# Antibody Fv substitutions against RimM

The target is ribosome maturation factor RimM from Thermosipho melanesiensis.

Target sequence: MIKTLHELLKDKVPIAVLGKTHGLNGELRLFPLTNMPEVIESLEEVFIYNEKVKKLLIGRIIHMSLANGYYIVKFRGIDTLNDAKKFVGSTLYIEKSRLPILSSDEYYFYEVIGMKVYDEKGIFLGNIDEVIQTGSNDVFVINKDTKDEILIPVIKEYVLQIDKKSNKIVVKLPEWLD

Starting Fv, numbered sequentially along each chain: VH: QVQLQESGPGLVKPSETLSLTCTVSGFSNSDLALHWVRQAPGKGLEWLGVISRSGKTRYNTPFTSRLTISVDTSKNQFSLKLSSVTAADTAVYYCARGTHYYIIHWGQGTLVTVSS VL: EIVLTQSPDFQSVTPKEKVTITCRASQSGYGIVHWYQQKPDQSPKLLIKHNKGLLSGIPSRFSGSGSGTDFTLTINSLEAEDAATYYCQQFSSGSLTFGQGTKLEIK

This is the structural model for those sequences.
């Protein structure tokens, strides 16, 4: 019996994407999907999903180093350039249970994606569709790629509350929006 | 598939009003942020303004006193009027569609020359 | 009011070279820029949104990066068809602002 992708991934979270190969010995570039570098730097075993083969594989990271804007990773058993090419574009997952517990003021990207967003008056604005990292603060993208798209910088002036229990975010809209 | 087509006079006299119409095929009554952008010959892009389906507008600051953007959803058209034109208003005028933050689809553009 | 300054204004380039175009904002705004390509006698086309988001149908040789007020568009191995003028664009306080443009020509 073949499980659906949804069934295989329901207790897992995406934490990185594999980019181009690096060198001749099977290394790959790794781009984080999490805002917590300690999660990436502590990875040992991960689930690797590649859309081309539609299979979820287990990978063990044996070496990782920080480069400019990404990591370089080495997986056990991926030893040549040709081996590594098969994994370009793959998404790395871990079980949700392996994530560190964050303080009430912190969040993982997967926690906020899909959360309902309201203004100070309780008016529903839409859902978080994406989080953009800009090098200084994150930006929440609400109603992505529509005329109703709203971008909210994740700073205390605009993000008033993130309520993980109620799946709800309260924001102050910038004055230029309607 | 969204298509945008500008139309209007190619020549306008100084001090008169430049008037353009954009016809949008594939237009939904519910889902447009509609922009006007211009480009003087050999120059860069200059954003003029945006209108929502509800008729709310935002104009680039230099144009607030001269620019009117409007929409007629029953005709799938939106329009631009720029009053009191001078030679400095000679440009290719583009109608465009996108979010409030960036532009996704551009029309072909129409050259408007302001000359006596 | 935001001003976007691109560098260089003009560059004559050889095919297969790596090309880097910079965009500097006078203010950080949201820390987000978008990139457009305008080939001669054509309308602009959106290449990259939200700093790094490559649009469907755009070749993978194009990439974007940057943070704060400093942003780059990179063409990793230039092709002849990439001869065009490139614009960065930022949103601030309800308005869109374009950089002055960077024209690339093929040697």
């Amino acid at each position: 019996m073949i499980k659906t992708l949804h069934e295989l991934l329901k207790d897992k979270v995406p934490i990185a994407v594999l980019g181009k190969t690096h060198g001749l010995n099977g290394e790959l570039r790794l781009f984080p999907l999490t805002n917590m570098p300690e999660v990436i730097e502590s990875l040992e075993e991960v689930f690797i999903y590649n859309e081309k083969v539609k299979k979820l594989l287990i990978g063990r990271i044996i070496h990782m180093s920080l480069a400019n804007g990404y990591y370089i990773v080495k997986f056990r058993g991926i030893d040549t350039l040709n081996d590594a090419k098969k994994f370009v574009g793959s998404t790395l997952y871990i079980e949700k249970s392996r994530l560190p517990i964050l303080s009430s003021d912190e969040y993982y990207f997967y926690e906020v994606i899909g959360m309902k967003v309201y203004d100070e008056k309780g008016i529903f604005l839409g859902n978080i569709d994406e989080v953009i990292q800009t090098g200084s603060n994150d930006v929440f993208v609400i109603n992505k790629d529509t005329k109703d798209e709203i971008l909210i910088p994740v700073i205390k002036e605009y993000v008033l509350q993130i309520d993980k229990k109620s799946n709800k975010i309260v924001v102050k809209l910038p004055e230029w929006l309607d | 598939q969204v298509q945008l087509q500008e139309s209007g006079p190619g020549l306008v006299k100084p001090s008169e009003t430049l008037s353009l119409t954009c016809t949008v095929s594939g237009f939904s009554n519910s889902d447009l942020a509609l922009h006007w952008v211009r480009q003087a010959p050999g120059k860069g892009l200059e954003w003029l303004g945006v209108i929502s389906r509800s008729g709310k507008t935002r104009y680039n600051t230099p144009f607030t006193s001269r620019l009117t953007i409007s929409v007629d959803t029953s005709k799938n058209q939106f329009s631009l009027k720029l009053s009191s034109v001078t030679a400095a208003d000679t440009a290719v005028y583009y109608c465009a569609r996108g979010t409030h933050y960036y532009i996704i689809h551009w029309g072909q553009g129409t050259l408007v020359t302001v000359s006596s | 009011e935001i001003v976007l300054t691109q560098s260089p204004d003009f560059q004559s380039v050889t095919p297969k070279e790596k090309v880097t175009i910079t965009c500097r904002a006078s203010q950080s705004g949201y820390g987000i820029v978008h990139w457009y390509q305008q080939k001669p006698d054509q309308s602009p086309k959106l290449l990259i949104k939200h700093n790094k988001g490559l649009l469907s149908g755009i070749p993978s040789r194009f990439s974007g990066s940057g943070s704060g007020t400093d942003f780059t568009l990179t063409i990793n191995s230039l092709e002849a068809e990439d001869a065009a003028t490139y614009y960065c664009q930022q949103f601030s306080s309800g308005s869109l602002t374009f950089g002055q443009g960077t024209k690339l020509e093929i040697k």

All structures and binding effects described here are computed predictions, and none has been measured.

## Heavy-chain Tyr101→Phe

Heavy-chain Tyr101, in CDR-H3, rests against RimM Glu149, Ile150, Leu151 and Trp176 and forms a hydrogen bond with the backbone of that same Leu151. Phenylalanine keeps the aromatic ring and drops the hydroxyl.

The mutant is expected to be a weaker binder, so the starting design remains the parent sequence. The new ring cannot be placed reliably. Since the two residues differ only by the hydroxyl, the loss of its hydrogen bonding is the likeliest cause.

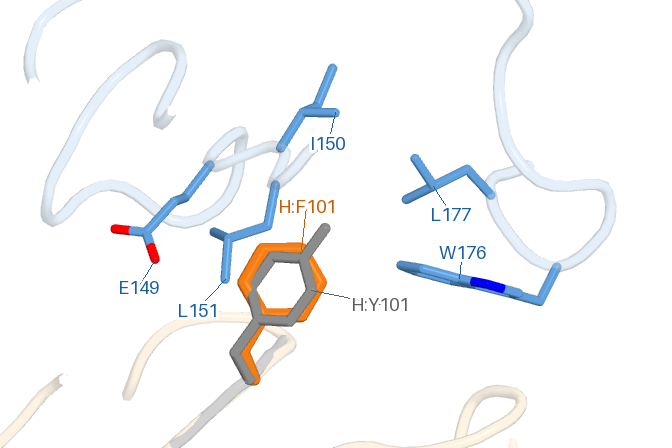
Heavy-chain Tyr101→Phe is overlaid on the parent pose, with the old side chain in gray, the new one in orange, and RimM Glu149, Ile150, Leu151, Trp176 and Leu177 in blue. Here and below, any dashes link polar atoms that lie close in one sampled model; only those that persist from model to model count as bonds in the text.

## Heavy-chain Tyr101→Arg

Arginine puts a long, flexible, positively charged side chain in place of the ring that lies against RimM Glu149, Ile150, Leu151 and Trp176.

Predicted affinity falls sharply, and the parent sequence keeps its tyrosine. There is no dependable model of the mutant's contacts. Arginine could in principle pair with RimM Glu149, but the other neighbors are hydrophobic and probably suit a flat, neutral ring much better than a charged group that needs to stay hydrated.

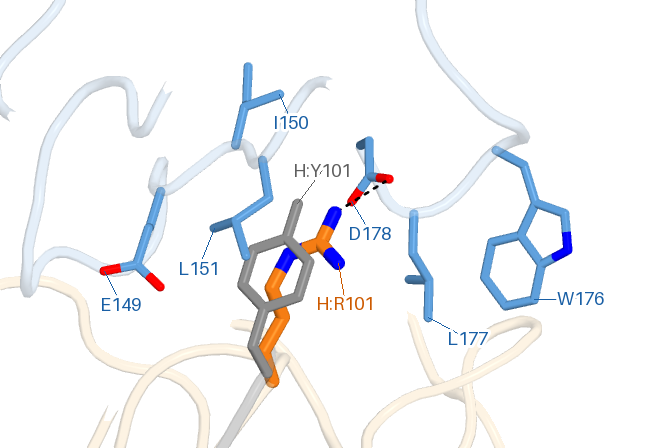
Heavy-chain Tyr101→Arg is shown with RimM Glu149, Ile150, Leu151, Trp176, Leu177 and Asp178.

## Light-chain Lys49→His

Light-chain Lys49 is a framework residue that forms a salt bridge with RimM Asp145, while also lying near the positive charge of RimM Lys144. Histidine is shorter and mostly uncharged at neutral pH.

This substitution is computed to be unfavorable and is not kept. The mutant's binding geometry is uncertain. A reasonable inference is that giving up the salt bridge costs more than is gained by easing the repulsion between the two lysines.

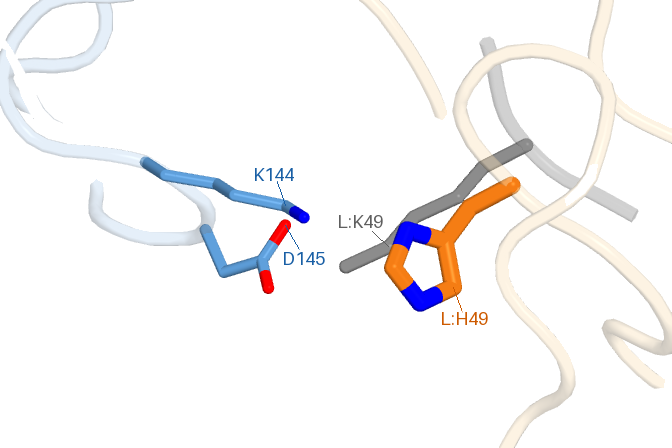
Light-chain Lys49→His is shown beside RimM Lys144 and Asp145.

## Heavy-chain Tyr101→Gly

Glycine removes the whole side chain through which heavy-chain Tyr101 meets RimM Glu149, Ile150, Leu151 and Trp176.

The change is predicted to be strongly deleterious, and the parent sequence stands. No trustworthy bound structure emerges, but glycine has nothing with which to replace the ring's surface or its hydroxyl. It may also make CDR-H3 more flexible, raising the cost of ordering the loop against the target.

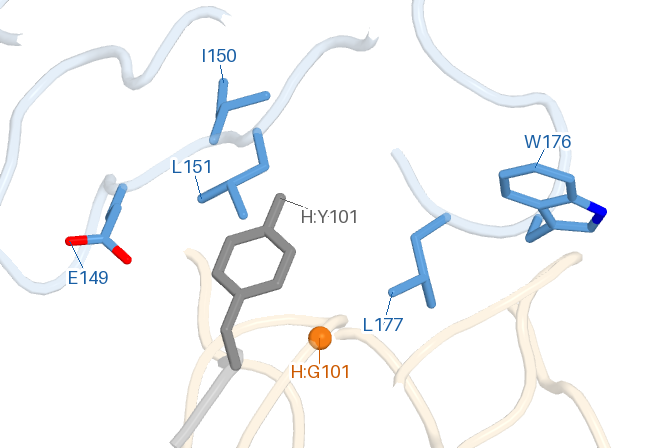
Heavy-chain Tyr101→Gly is shown with RimM Glu149, Ile150, Leu151, Trp176 and Leu177.

## Heavy-chain Tyr101→Glu

Glutamate brings a negative charge to the position where tyrosine hydrogen-bonds to the backbone of RimM Leu151 and touches RimM Glu149, Ile150 and Trp176.

Predicted affinity falls, though less steeply than with arginine or glycine, and tyrosine is retained. Where the glutamate would sit is unclear. A carboxylate seems poorly matched to hydrophobic neighbors and a nearby acid, and it cannot donate a hydrogen bond as a hydroxyl can. The contacts do not explain why it fares better than arginine.

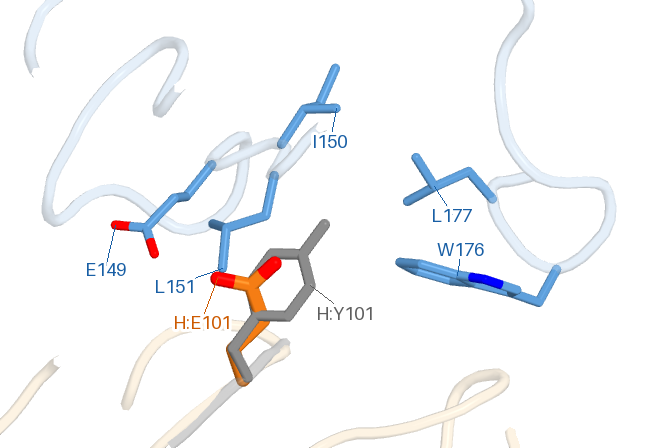
Heavy-chain Tyr101→Glu is overlaid on the parent pose among RimM Glu149, Ile150, Leu151, Trp176 and Leu177.

## Light-chain Ser92→Ala

Light-chain Ser92, in CDR-L3, makes no consistent contact with RimM. Alanine removes its hydroxyl while keeping the side chain small.

The substitution is predicted to be neutral, and serine stays in the parent sequence. Alanine does not engage the target either, which suggests that this small change has no interaction to disturb or to add.

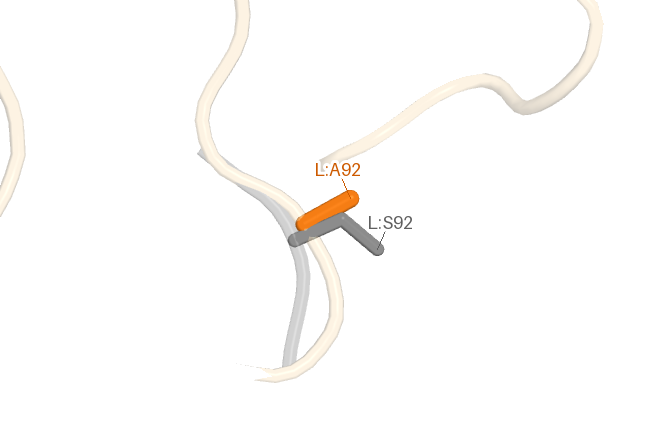
Light-chain Ser92→Ala is shown with no RimM residue near enough to be drawn.

## Light-chain Ser93→Asp

The next residue of CDR-L3, light-chain Ser93, only grazes RimM Trp176. Aspartate is somewhat larger and adds a negative charge.

This mutant is expected to be a much stronger binder and becomes the parent sequence. The aspartate itself still has only marginal contact with RimM Trp176, and the modelled differences lie in the other antibody chain. Heavy-chain Ser54 gains a hydrogen bond to RimM Asp178, heavy-chain His100 comes to rest against RimM Trp176, and heavy-chain Tyr102 loses its hydrogen bond to RimM Asp145. The local contacts do not account for so large an effect. It may be indirect, arising from a shift in how the loops sit on the target's C-terminal residues.

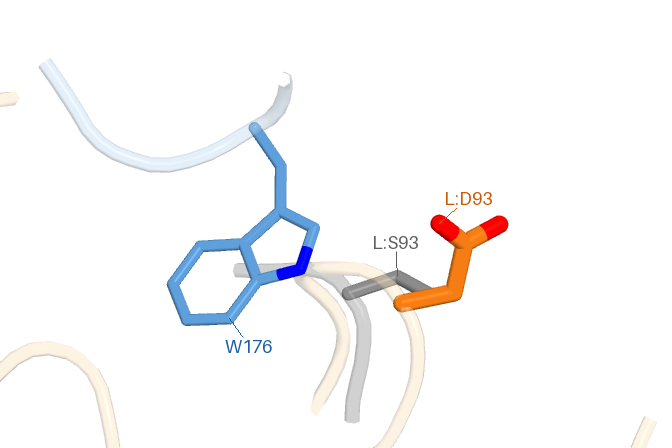
Light-chain Ser93→Asp is shown near RimM Trp176.

## Light-chain Tyr30→Arg

In CDR-L1, light-chain Tyr30 lies against RimM Leu151 and Pro153. Arginine exchanges its ring for a flexible chain with a charged tip.

The substitution is computed to be highly unfavorable, so the parent sequence is unchanged. The mutant gives no reliable picture of the new contacts. Leucine and proline offer nonpolar surfaces that pair well with an aromatic face, and arginine probably covers them less well while receiving no compensation from them for its charge.

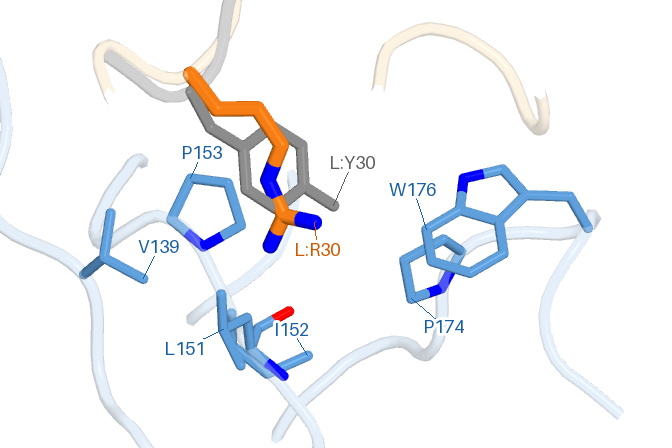
Light-chain Tyr30→Arg is overlaid on the parent pose with RimM Val139, Leu151, Ile152, Pro153, Pro174 and Trp176.

## Heavy-chain Tyr101→Ile

In the current parent sequence, heavy-chain Tyr101 touches RimM Ile150, Leu151 and Trp176 and retains its hydrogen bond to the Leu151 backbone. Isoleucine is hydrophobic but shorter, branched and without a hydroxyl.

A much weaker binder is expected, and the substitution is dropped. Isoleucine contacts RimM Glu149 and Leu151, but misses Ile150 and Trp176 and makes no backbone hydrogen bond. Its neighbors also shift. Heavy-chain Thr99 now touches RimM Asp145 and Glu149, heavy-chain His100 leaves RimM Trp176 and hydrogen-bonds to the backbone of RimM Lys147, and heavy-chain Leu32 loses contact with that lysine. Taken with phenylalanine, arginine, glycine and glutamate, this suggests that the site needs both the reach of the ring and its hydroxyl, and that hydrophobicity alone is not enough.

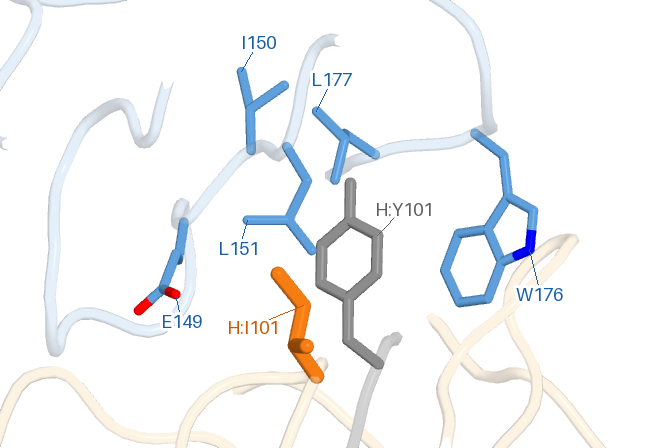
Heavy-chain Tyr101→Ile is shown with RimM Glu149, Ile150, Leu151, Trp176 and Leu177.

## Light-chain Ile32→Val

Light-chain Ile32, in CDR-L1, nestles against RimM Ile132 and Val139. Valine has the same branching and is one carbon smaller.

Predicted affinity falls by a wide margin, and isoleucine is kept. Valine still reaches RimM Ile132 but no longer RimM Val139, while light-chain His50 picks up a contact with RimM Val141. The extra carbon probably completes a close hydrophobic fit that the new histidine contact cannot replace. Even a conservative substitution can be costly where nonpolar surfaces meet.

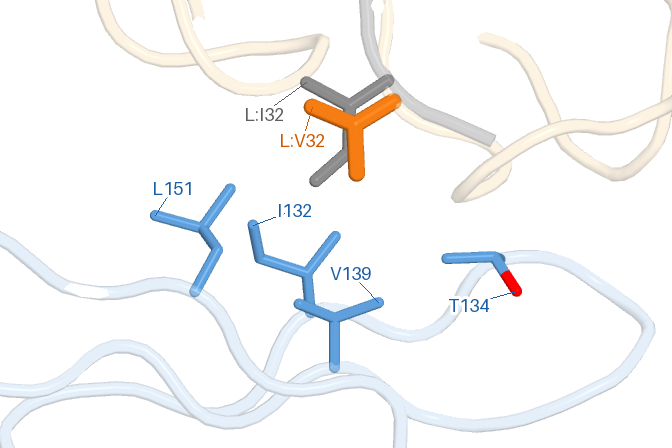
Light-chain Ile32→Val is shown with RimM Ile132, Thr134, Val139 and Leu151.

## Heavy-chain Thr99→Ile

Heavy-chain Thr99, in CDR-H3, has no lasting contact with RimM in the parent sequence. Isoleucine preserves its branched shape and replaces the hydroxyl with an ethyl group.

The change is predicted to be beneficial and is carried forward. Heavy-chain Ile99 now leans on RimM Glu149. Although glutamate ends in a charge, the carbons leading to it offer nonpolar surface, and the longer side chain plausibly gains by reaching them.

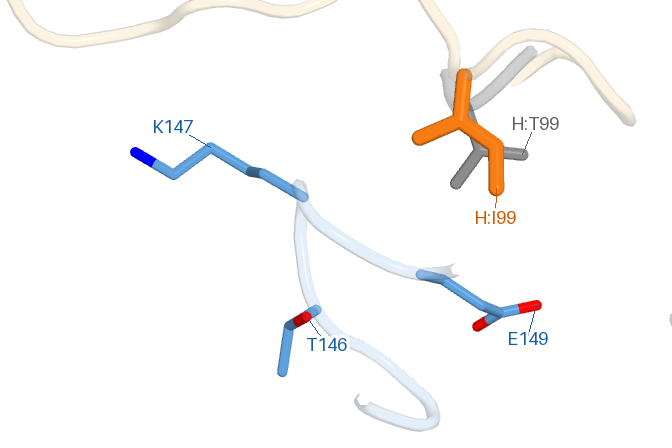
Heavy-chain Thr99→Ile is shown with RimM Thr146, Lys147 and Glu149.

## Heavy-chain Leu32→Tyr

Heavy-chain Leu32, in CDR-H1, touches RimM Lys147. Tyrosine puts a broader aromatic side chain with a polar tip in its place.

Predicted affinity rises, making this mutant the parent sequence. The tyrosine contacts the same lysine, while heavy-chain Ser54 settles against RimM Asp178 and adds a hydrogen bond to it through its own backbone. A ring may cover the long lysine side chain better than leucine does, although part of the gain could come from the adjustment in CDR-H2.

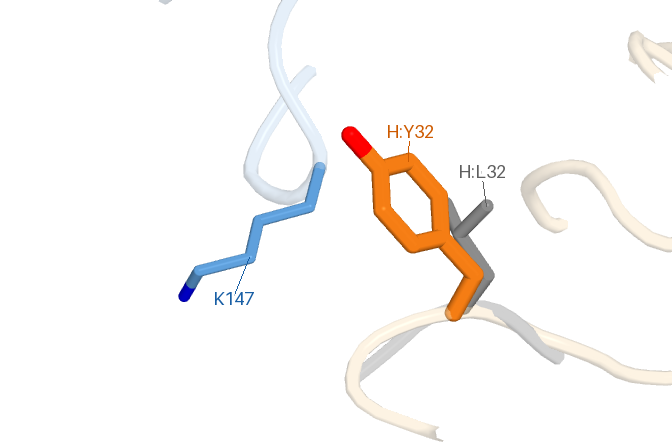
Heavy-chain Leu32→Tyr is shown beside RimM Lys147.

## Heavy-chain Arg53→Lys

Heavy-chain Arg53, in CDR-H2, forms a salt bridge with RimM Asp148 and a hydrogen bond with the backbone of RimM Lys147, whose positive charge lies close to its own. Lysine keeps the charge on a smaller end group.

Predicted affinity is about the same, so arginine remains. The new lysine preserves the salt bridge and stays near the charge of RimM Lys147, but the backbone hydrogen bond is gone. That bond therefore seems to contribute little.

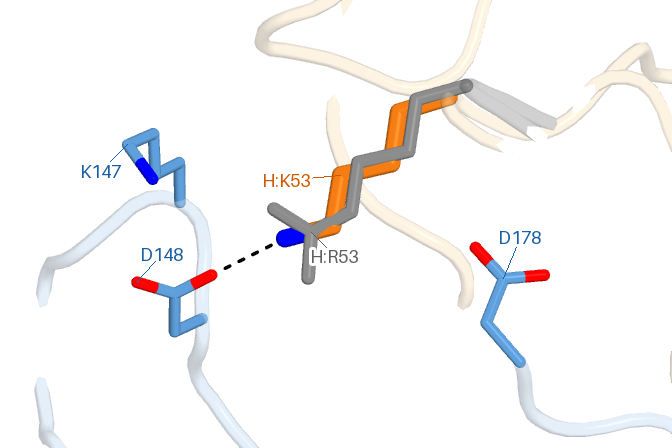
Heavy-chain Arg53→Lys is shown with RimM Lys147, Asp148 and Asp178.

## Heavy-chain Arg53→Pro

Proline restricts the CDR-H2 backbone and removes the charged group with which heavy-chain Arg53 engages RimM Asp148 and Lys147.

This substitution is also predicted to be neutral and is not adopted. Proline merely brushes RimM Asp178, making neither the salt bridge nor the hydrogen bond. Relief of the repulsion from RimM Lys147 may offset the lost attraction, or these polar contacts may be worth little in competition with water. Either reading fits the similar results for arginine, lysine and proline.

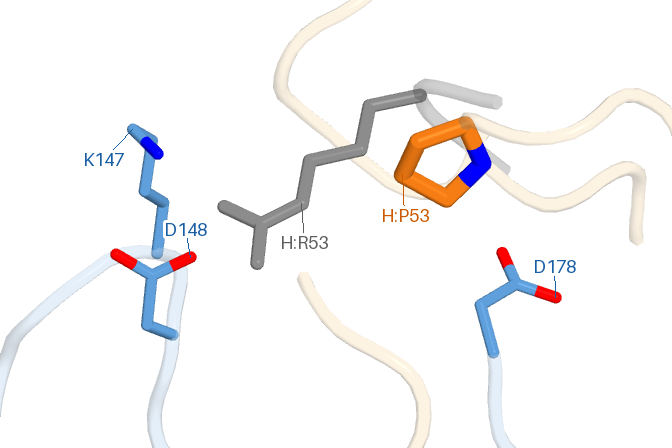
Heavy-chain Arg53→Pro is shown with RimM Lys147, Asp148 and Asp178.

## Heavy-chain Leu32→Tyr + heavy-chain Thr99→Ile + light-chain Ser93→Asp

The highest-ranked design in the series combines these three substitutions. It is expected to be a much stronger binder than the starting Fv, and its interface is modelled with confidence.

Final sequence: VH: QVQLQESGPGLVKPSETLSLTCTVSGFSNSDYALHWVRQAPGKGLEWLGVISRSGKTRYNTPFTSRLTISVDTSKNQFSLKLSSVTAADTAVYYCARGIHYYIIHWGQGTLVTVSS VL: EIVLTQSPDFQSVTPKEKVTITCRASQSGYGIVHWYQQKPDQSPKLLIKHNKGLLSGIPSRFSGSGSGTDFTLTINSLEAEDAATYYCQQFSDGSLTFGQGTKLEIK

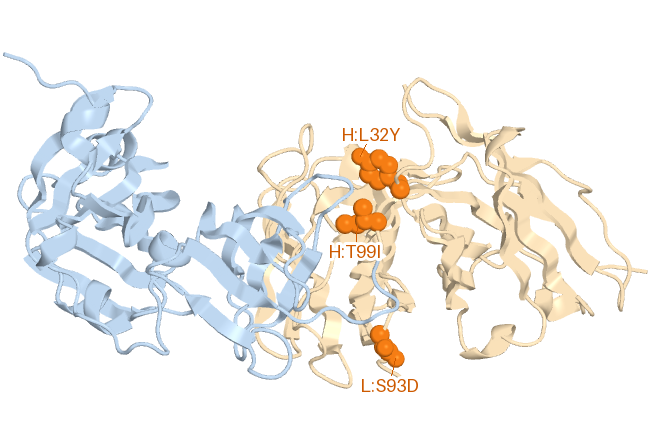
The final complex is shown with RimM in pale blue, the Fv in pale orange and the side chains that differ from the start as orange spheres.

## What the predictions favor against RimM

The predictions favor closely fitted aromatic and aliphatic side chains over the target's hydrophobic strands. Heavy-chain Tyr101 covers RimM Ile150 and Leu151 and hydrogen-bonds to the latter's backbone, light-chain Tyr30 covers RimM Leu151 and Pro153, and light-chain Ile32 spans RimM Ile132 and Val139.

Around that patch, they favor tyrosine at heavy-chain position 32 against RimM Lys147, isoleucine at heavy-chain position 99 against RimM Lys147 and Glu149, and lysine at light-chain position 49 to pair with RimM Asp145. Aspartate is strongly preferred to serine at light-chain position 93, apparently for indirect reasons. In the final model, heavy-chain Ser52, Ser54 and His100 also hydrogen-bond to RimM Asp178, and light-chain Phe91 meets RimM Trp176, though no mutant tests these positions.

The predictions argue against replacing heavy-chain Tyr101, even with phenylalanine, and against putting arginine at light-chain position 30, shortening light-chain Ile32 or giving up the salt bridge of light-chain Lys49. Heavy-chain position 53 and light-chain position 92 accept the substitutions tried with little change in predicted affinity.